Antibody substitutions against an Actinomycetota protein-tyrosine-phosphatase

The target is a protein-tyrosine-phosphatase from Actinomycetota: MNFKEIKSISVVCAGNICRSPIGEVVLRDRLDKAGLDIFVDSAGTGNWHEGEDANAKTVKVLRESGYEIAHTARQFKKQWFEERDLILVMDQDNLKNMLAIAPKEHAHKIQLMKKFDPKLNDLDDDHEDLIVPDPYHQPIDDFYEVLDMLEKAADGLVTLLKK

The starting antibody Fv, numbered sequentially along each chain (H: heavy, L: light, target residues unprefixed), is: VH: EVQLQQSGPELVKPGASVKISCKTSGYSFIFYVIYWVKQSLGKSLEWIGGNDPKDGYTTYKQFFKGKATLTVDKSSSTAYMELRSLTSEDSAVYYCARDRNGQPFRMSFWGQGTSVTVSS VL: DIVMTQSQKFMSTSVGDRVSVTCKSSQNVGNLLAWYQQKPGQSPKALIYSASNRASGVPDHFTGSGSGTDFTLTISNVQSADLAEYFCQQYRNNPATFGGGTKLEIK

All structures and binding outcomes here are computed predictions, not measurements.

1. Problem: What is the predicted binding consequence of H:Y32D + H:N101Q + H:G102Q? Solution: A steep decline, so the starting design remains the incumbent. Originally, H:Y32 rests on the target's F39 and hydrogen-bonds to its backbone. H:N101 lies against R28 and hydrogen-bonds to D32 and the I38 and V40 backbone, while H:G102 grazes R28 and F39. The variant cannot be placed reliably, leaving its contacts and the responsible substitution unknown.

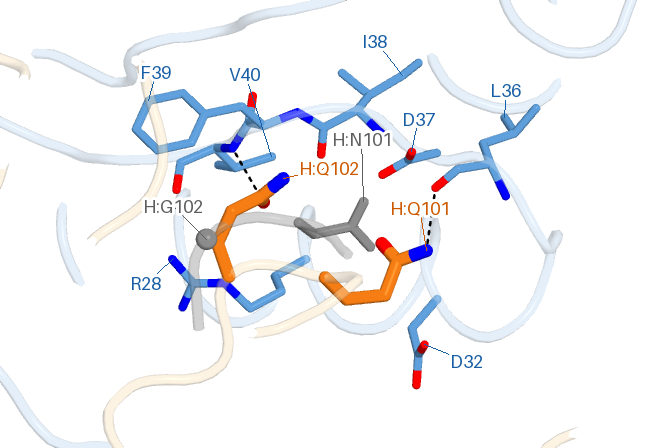
H:N101Q + H:G102Q near R28, D32, I38, F39 and V40, with old side chains gray, new ones orange and target residues blue. In every panel, a dashed line is a polar contact in that particular model; the text goes by what most predictions agree on, which may be fewer bonds.

2. Problem: Should H:F31L be considered a gain-of-binding variant? Solution: Yes, the predicted gain is large, and it becomes the incumbent. In CDR-H1, phenylalanine contacts S8, F39 and E83, whereas leucine keeps only S8 and F39. The smaller hydrophobic side chain probably fits this spot better, even though it reaches less of the target.

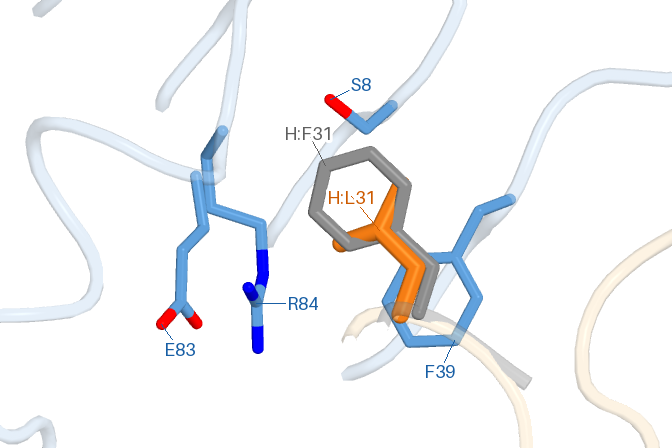
H:F31L with target residues S8, F39, E83 and R84.

3. Problem: Suppose H:K54S + L:N93K is introduced. What happens to binding? Solution: It is expected to improve, and both substitutions carry forward. In CDR-H2, H:K54 skims F39, R74 and R84, while serine lightly meets Q79 and E83. Removing a positive charge near arginines may relieve repulsion. Neither L:N93 nor L:K93 holds a steady contact, but the two substitutions' contributions cannot be separated.

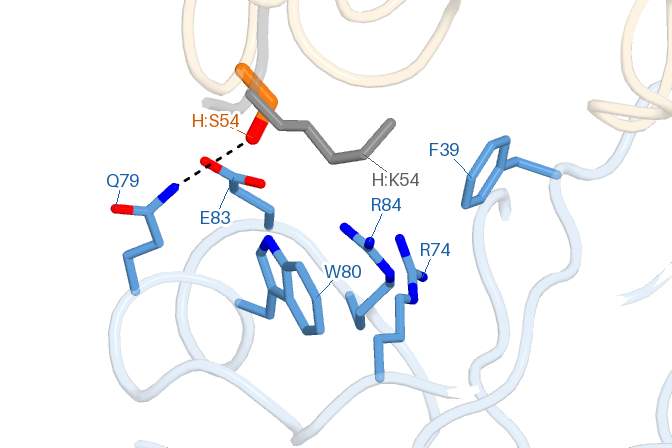
H:K54S with target residues F39, R74, Q79, E83 and R84.

4. Problem: What's the verdict on H:Y32K + H:S54G + H:N101F? Solution: Unfavourable, with far weaker predicted binding, so the incumbent stays. The design replaces the ring on F39, the serine near Q79 and E83, and the asparagine that hydrogen-bonds to the L36, I38 and V40 backbone. Phenylalanine's side chain cannot form such bonds, a plausible cause, but no dependable model of the complex emerges to confirm it.

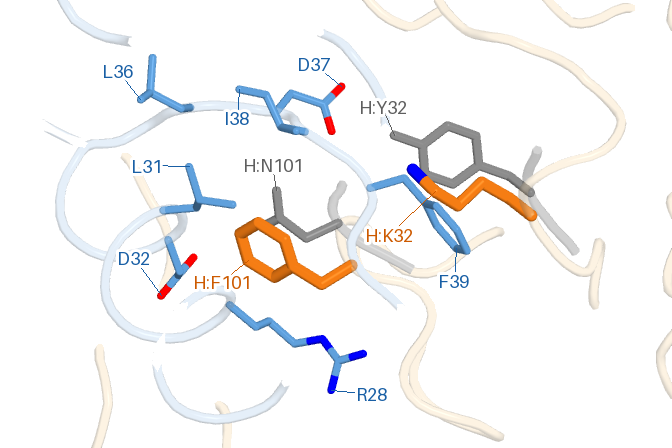
H:N101F + H:Y32K with target residues R28, D32, L36, I38 and F39.

5. Problem: What is the predicted binding consequence of H:Q103M? Solution: None. The incumbent is kept. This CDR-H3 glutamine both leans on R28 and hydrogen-bonds to it, and methionine preserves only the packing. H:R100 also loses its salt bridge to D32, and L:Y49 its packing there. The side-chain hydrogen bond to R28 appears dispensable.

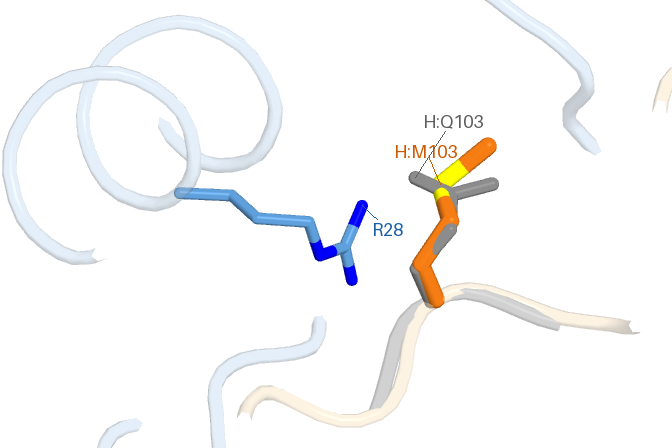
H:Q103M with target residue R28.

6. Problem: Does H:L31Y + L:Y49G count as a gain-of-binding variant? Solution: No, modelled binding falls sharply, and the incumbent stands. H:L31 sits against S8 and F39, and the framework residue L:Y49 lies on D32 and hydrogen-bonds to its backbone. Tyrosine may crowd the first site while glycine empties the second, although the variant's placement is too uncertain to show either.

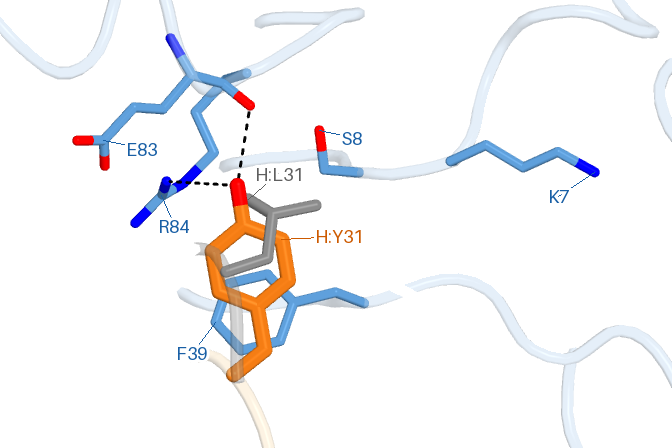
H:L31Y with target residues K7, S8, F39 and E83.

7. Problem: If H:R98Y + L:R92H is introduced, how does binding respond? Solution: It is predicted to weaken, so neither substitution is kept. H:R98 in CDR-H3 forms a salt bridge with D37, and L:R92 in CDR-L3 forms one with E68. Tyrosine makes no lasting contact, and histidine only brushes R63 and E68. H:R100 switches its salt bridge from D32 to D37, but neither that nor reduced repulsion from R63 seems to compensate.

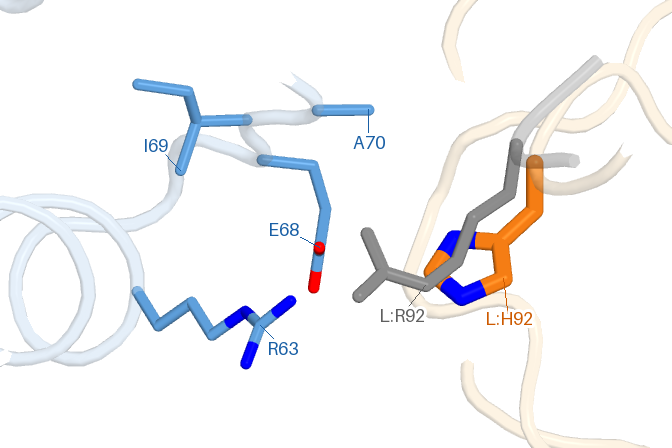
L:R92H with target residues R63, E68, I69 and A70.

8. Problem: What's the verdict on H:Y32F + H:Q103M + H:M107I? Solution: Favourable: computed binding improves, making this the incumbent. H:F32 stays against F39 and H:M103 against R28, each without the former hydrogen bond, while H:I107, like the methionine it replaces, has no steady contact. H:S54 gains a hydrogen bond to E83, as H:R100 and L:R92 lose their salt bridges. Since H:Q103M alone is neutral, the benefit probably involves the other substitutions or the combination.

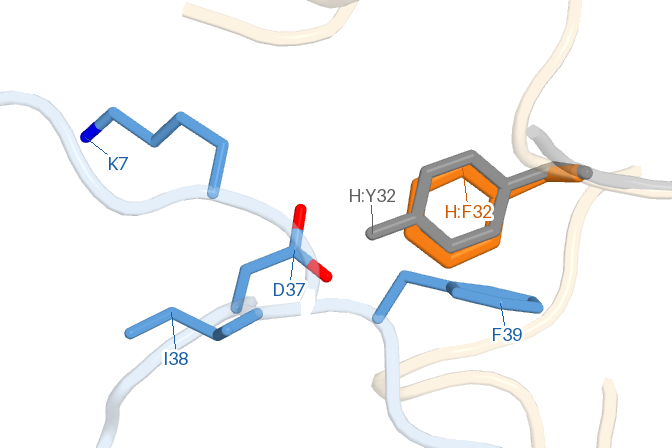
H:Y32F with target residues K7, D37, I38 and F39.

9. Problem: Which word describes the predicted binding consequence of H:R100M? Solution: Decline. The incumbent holds. This CDR-H3 arginine only skirts D32, G35, L36 and D37, and methionine just grazes D32, so direct contacts explain little. A positive charge near the two aspartates may help even without a stable salt bridge.

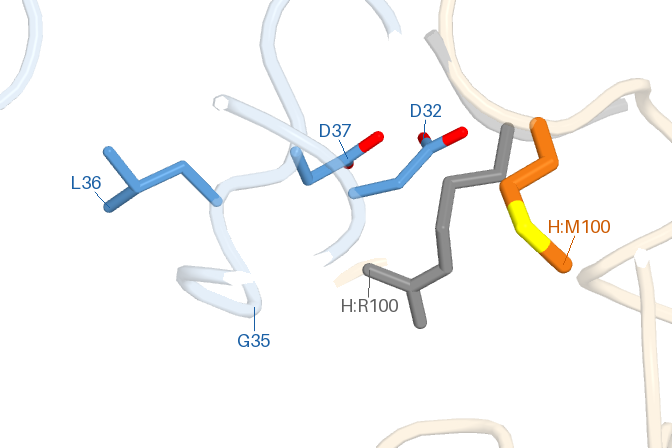
H:R100M with target residues D32, G35, L36 and D37.

10. Problem: Is H:F32D + H:S54Y a gain-of-binding variant? Solution: No, it shows a large predicted loss and is set aside. Aspartate gives up the contact of H:F32 with F39, as expected when a charge replaces a hydrophobic ring. Tyrosine trades the hydrogen bonds of H:S54 to Q79 and E83 for bonds to E24 and the A70 backbone, settling against A70 and H71. These different partners suggest that the antibody has shifted on the target.

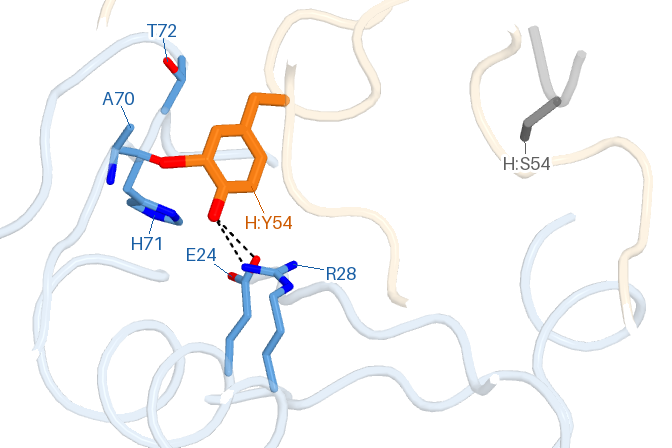
H:S54Y with target residues E24, A70 and H71, the old binder superimposed on the new pose.

11. Problem: Suppose the binder carries H:G102Y. What happens to binding? Solution: It is expected to weaken greatly, so glycine stays. The backbone hydrogen bond to R28 survives, and the new ring meets F39 and D41. However, neighbouring H:N101 loses its backbone pairing with V40, and H:S54 its bond to E83. The added bulk probably pushes CDR-H3 out of its close fit.

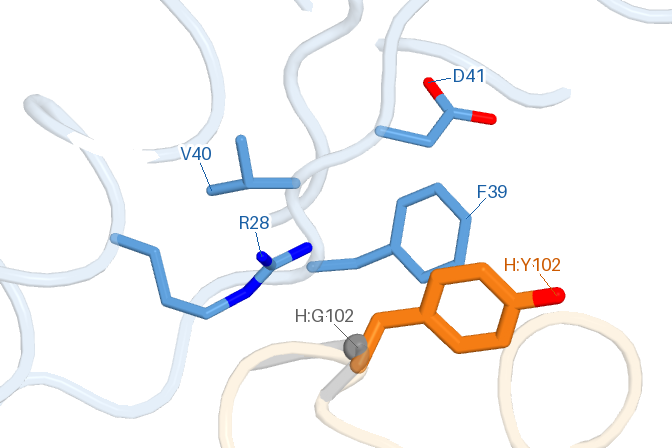
H:G102Y with target residues R28, F39, V40 and D41.

12. Problem: What's the verdict on H:N101V + L:R92D? Solution: Unfavourable, with much weaker modelled binding, and the incumbent remains. Valine keeps a backbone bond to R28 and touches F39, but the asparagine's bonds to L36, I38 and V40 vanish. L:R92D removes a like charge near R63 without finding a partner. New contacts from H:R100 to D32 and from H:M103 to E68 and A70 apparently cannot replace the lost network, though neither substitution is tested alone.

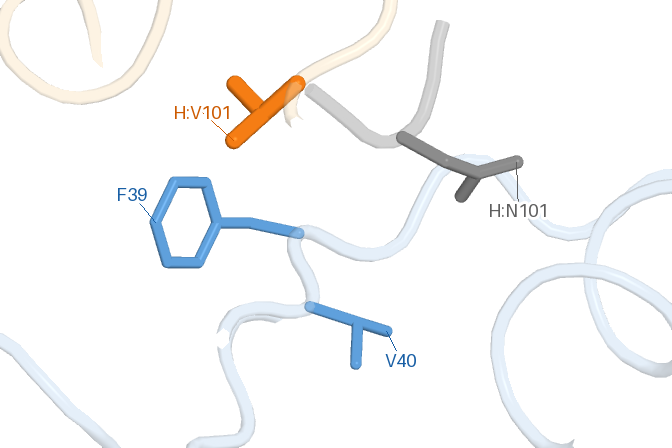
H:N101V with target residues F39 and V40, the old binder superimposed on the new pose.

13. Problem: What does H:I30L + H:S54T mean for predicted binding? Solution: Decline. The incumbent is unchanged. Leucine in CDR-H1 rests on E83 as isoleucine does. Threonine retains a hydroxyl yet loses serine's bonds to Q79 and E83, only skimming Q79 and W80. Its extra methyl may misalign that hydroxyl, although H:I30L could also contribute.

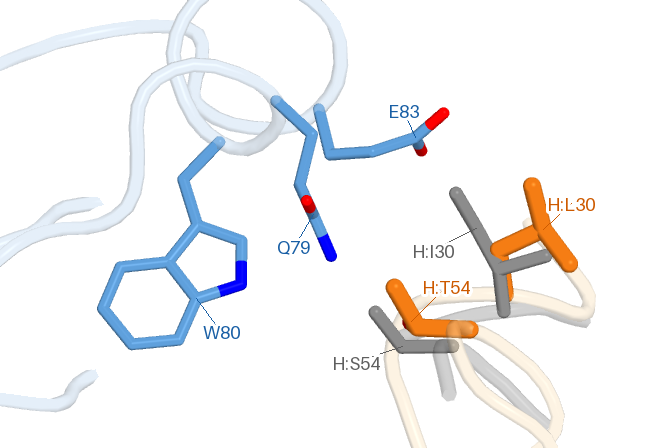
H:S54T + H:I30L with target residues Q79, W80 and E83.

14. Problem: Should L:G30N + L:Y49L be classed as a gain-of-binding variant? Solution: No, it loses predicted binding and is not retained. In CDR-L1, asparagine turns glycine's faint contact with E68 into packing and a hydrogen bond. Leucine, however, hardly reaches D32, where the tyrosine rests. H:S54 also loses its bond to E83, and H:N101 its packing against I38. Together these losses seem to outweigh the new bond.

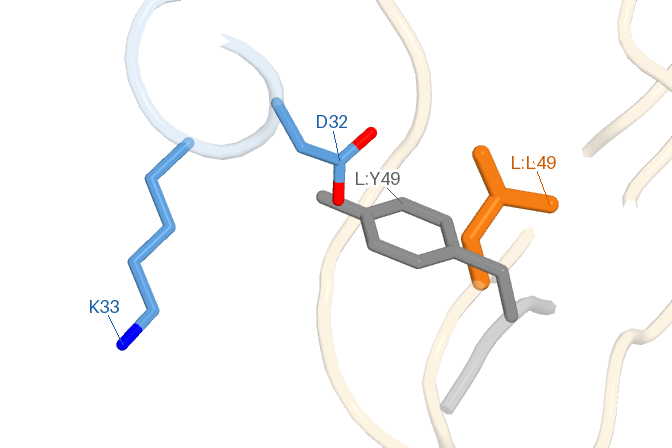
L:Y49L with target residues D32 and K33.

15. Problem: Suppose H:F32L + H:M103Y is introduced. How does binding fare? Solution: It is predicted to weaken severely, leaving the incumbent in place. Leucine still meets F39 and tyrosine still meets R28, so the local contacts do not explain the drop. Elsewhere, H:L31 loses its packing against S8, H:N101 its packing against I38, and H:S54 its bond to E83. The changed shapes may disturb the wider fit.

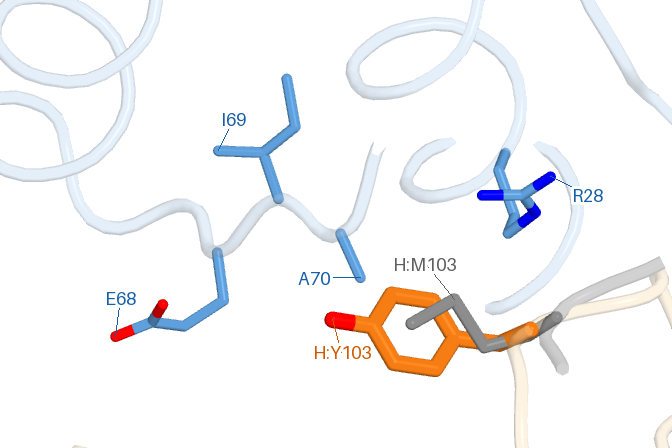
H:M103Y with target residues R28, E68, I69 and A70.

16. Problem: What's the verdict on H:F109I + L:L32G + L:N53G? Solution: Unfavourable, with weaker computed binding, so the incumbent stays. Isoleucine loses the contact of H:F109 with D37, and glycine scarcely reaches E68, against which L:L32 sits. L:N53G, in CDR-L2, has no steady contact before or after. H:R100 and L:R92 regain salt bridges, but H:S54, H:N101 and L:Y49 lose contacts, suggesting that the smaller side chains loosen the interface.

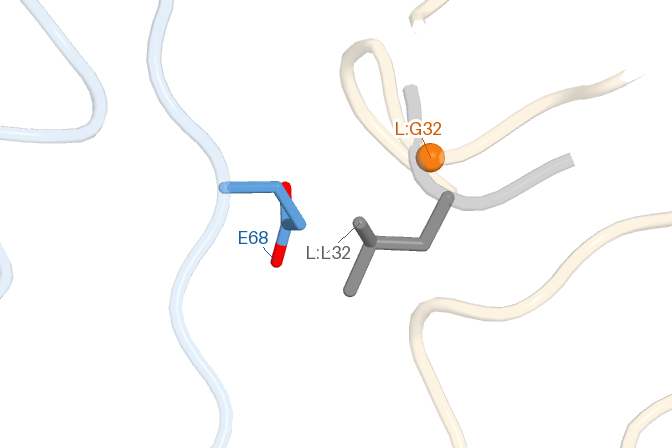
L:L32G with target residue E68.

The best overall is design 8, which carries H:F31L + H:Y32F + H:K54S + H:Q103M + H:M107I + L:N93K and is predicted to bind far better than the start, through a confidently modelled interface: VH: EVQLQQSGPELVKPGASVKISCKTSGYSFILFVIYWVKQSLGKSLEWIGGNDPSDGYTTYKQFFKGKATLTVDKSSSTAYMELRSLTSEDSAVYYCARDRNGMPFRISFWGQGTSVTVSS VL: DIVMTQSQKFMSTSVGDRVSVTCKSSQNVGNLLAWYQQKPGQSPKALIYSASNRASGVPDHFTGSGSGTDFTLTISNVQSADLAEYFCQQYRKNPATFGGGTKLEIK

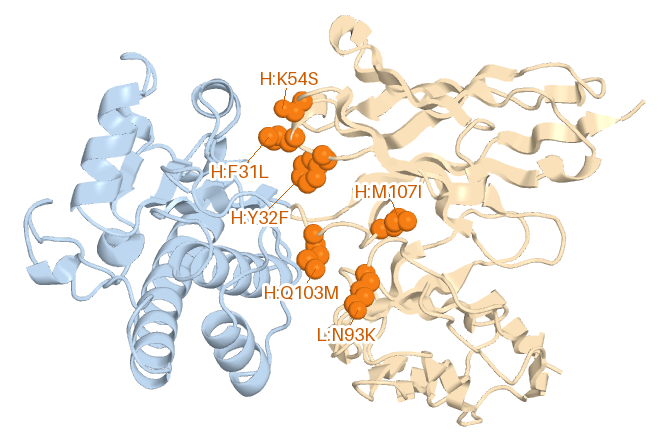
The whole final complex, with the target pale blue, the binder pale orange and side chains that differ from the start as orange spheres.

The predictions favour hydrophobic side chains around the target's F39, with H:L31 preferred to phenylalanine and H:F32 beside it. In CDR-H3, they favour H:N101 hydrogen-bonding to the L36, I38 and V40 backbone, the compact H:G102 next to it, and a flexible H:M103 or H:Q103 against R28. The small, polar H:S54 suits Q79 and E83.

The target's acidic residues appear to want both positive charge and packing: H:R98 and H:F109 at D37, H:R106 and L:Y49 at D32, and H:R100 near both. At the edges, L:N31 and L:L32 cover E68, and H:D55 pairs with K77.

The clearest things to avoid, each tested alone, are a bulky ring in place of H:G102 and loss of the H:R100 charge. Combined substitutions also argue, less directly, against replacing H:N101, putting a charge in place of H:F32, or shrinking the side chains that cover D32, D37 and E68.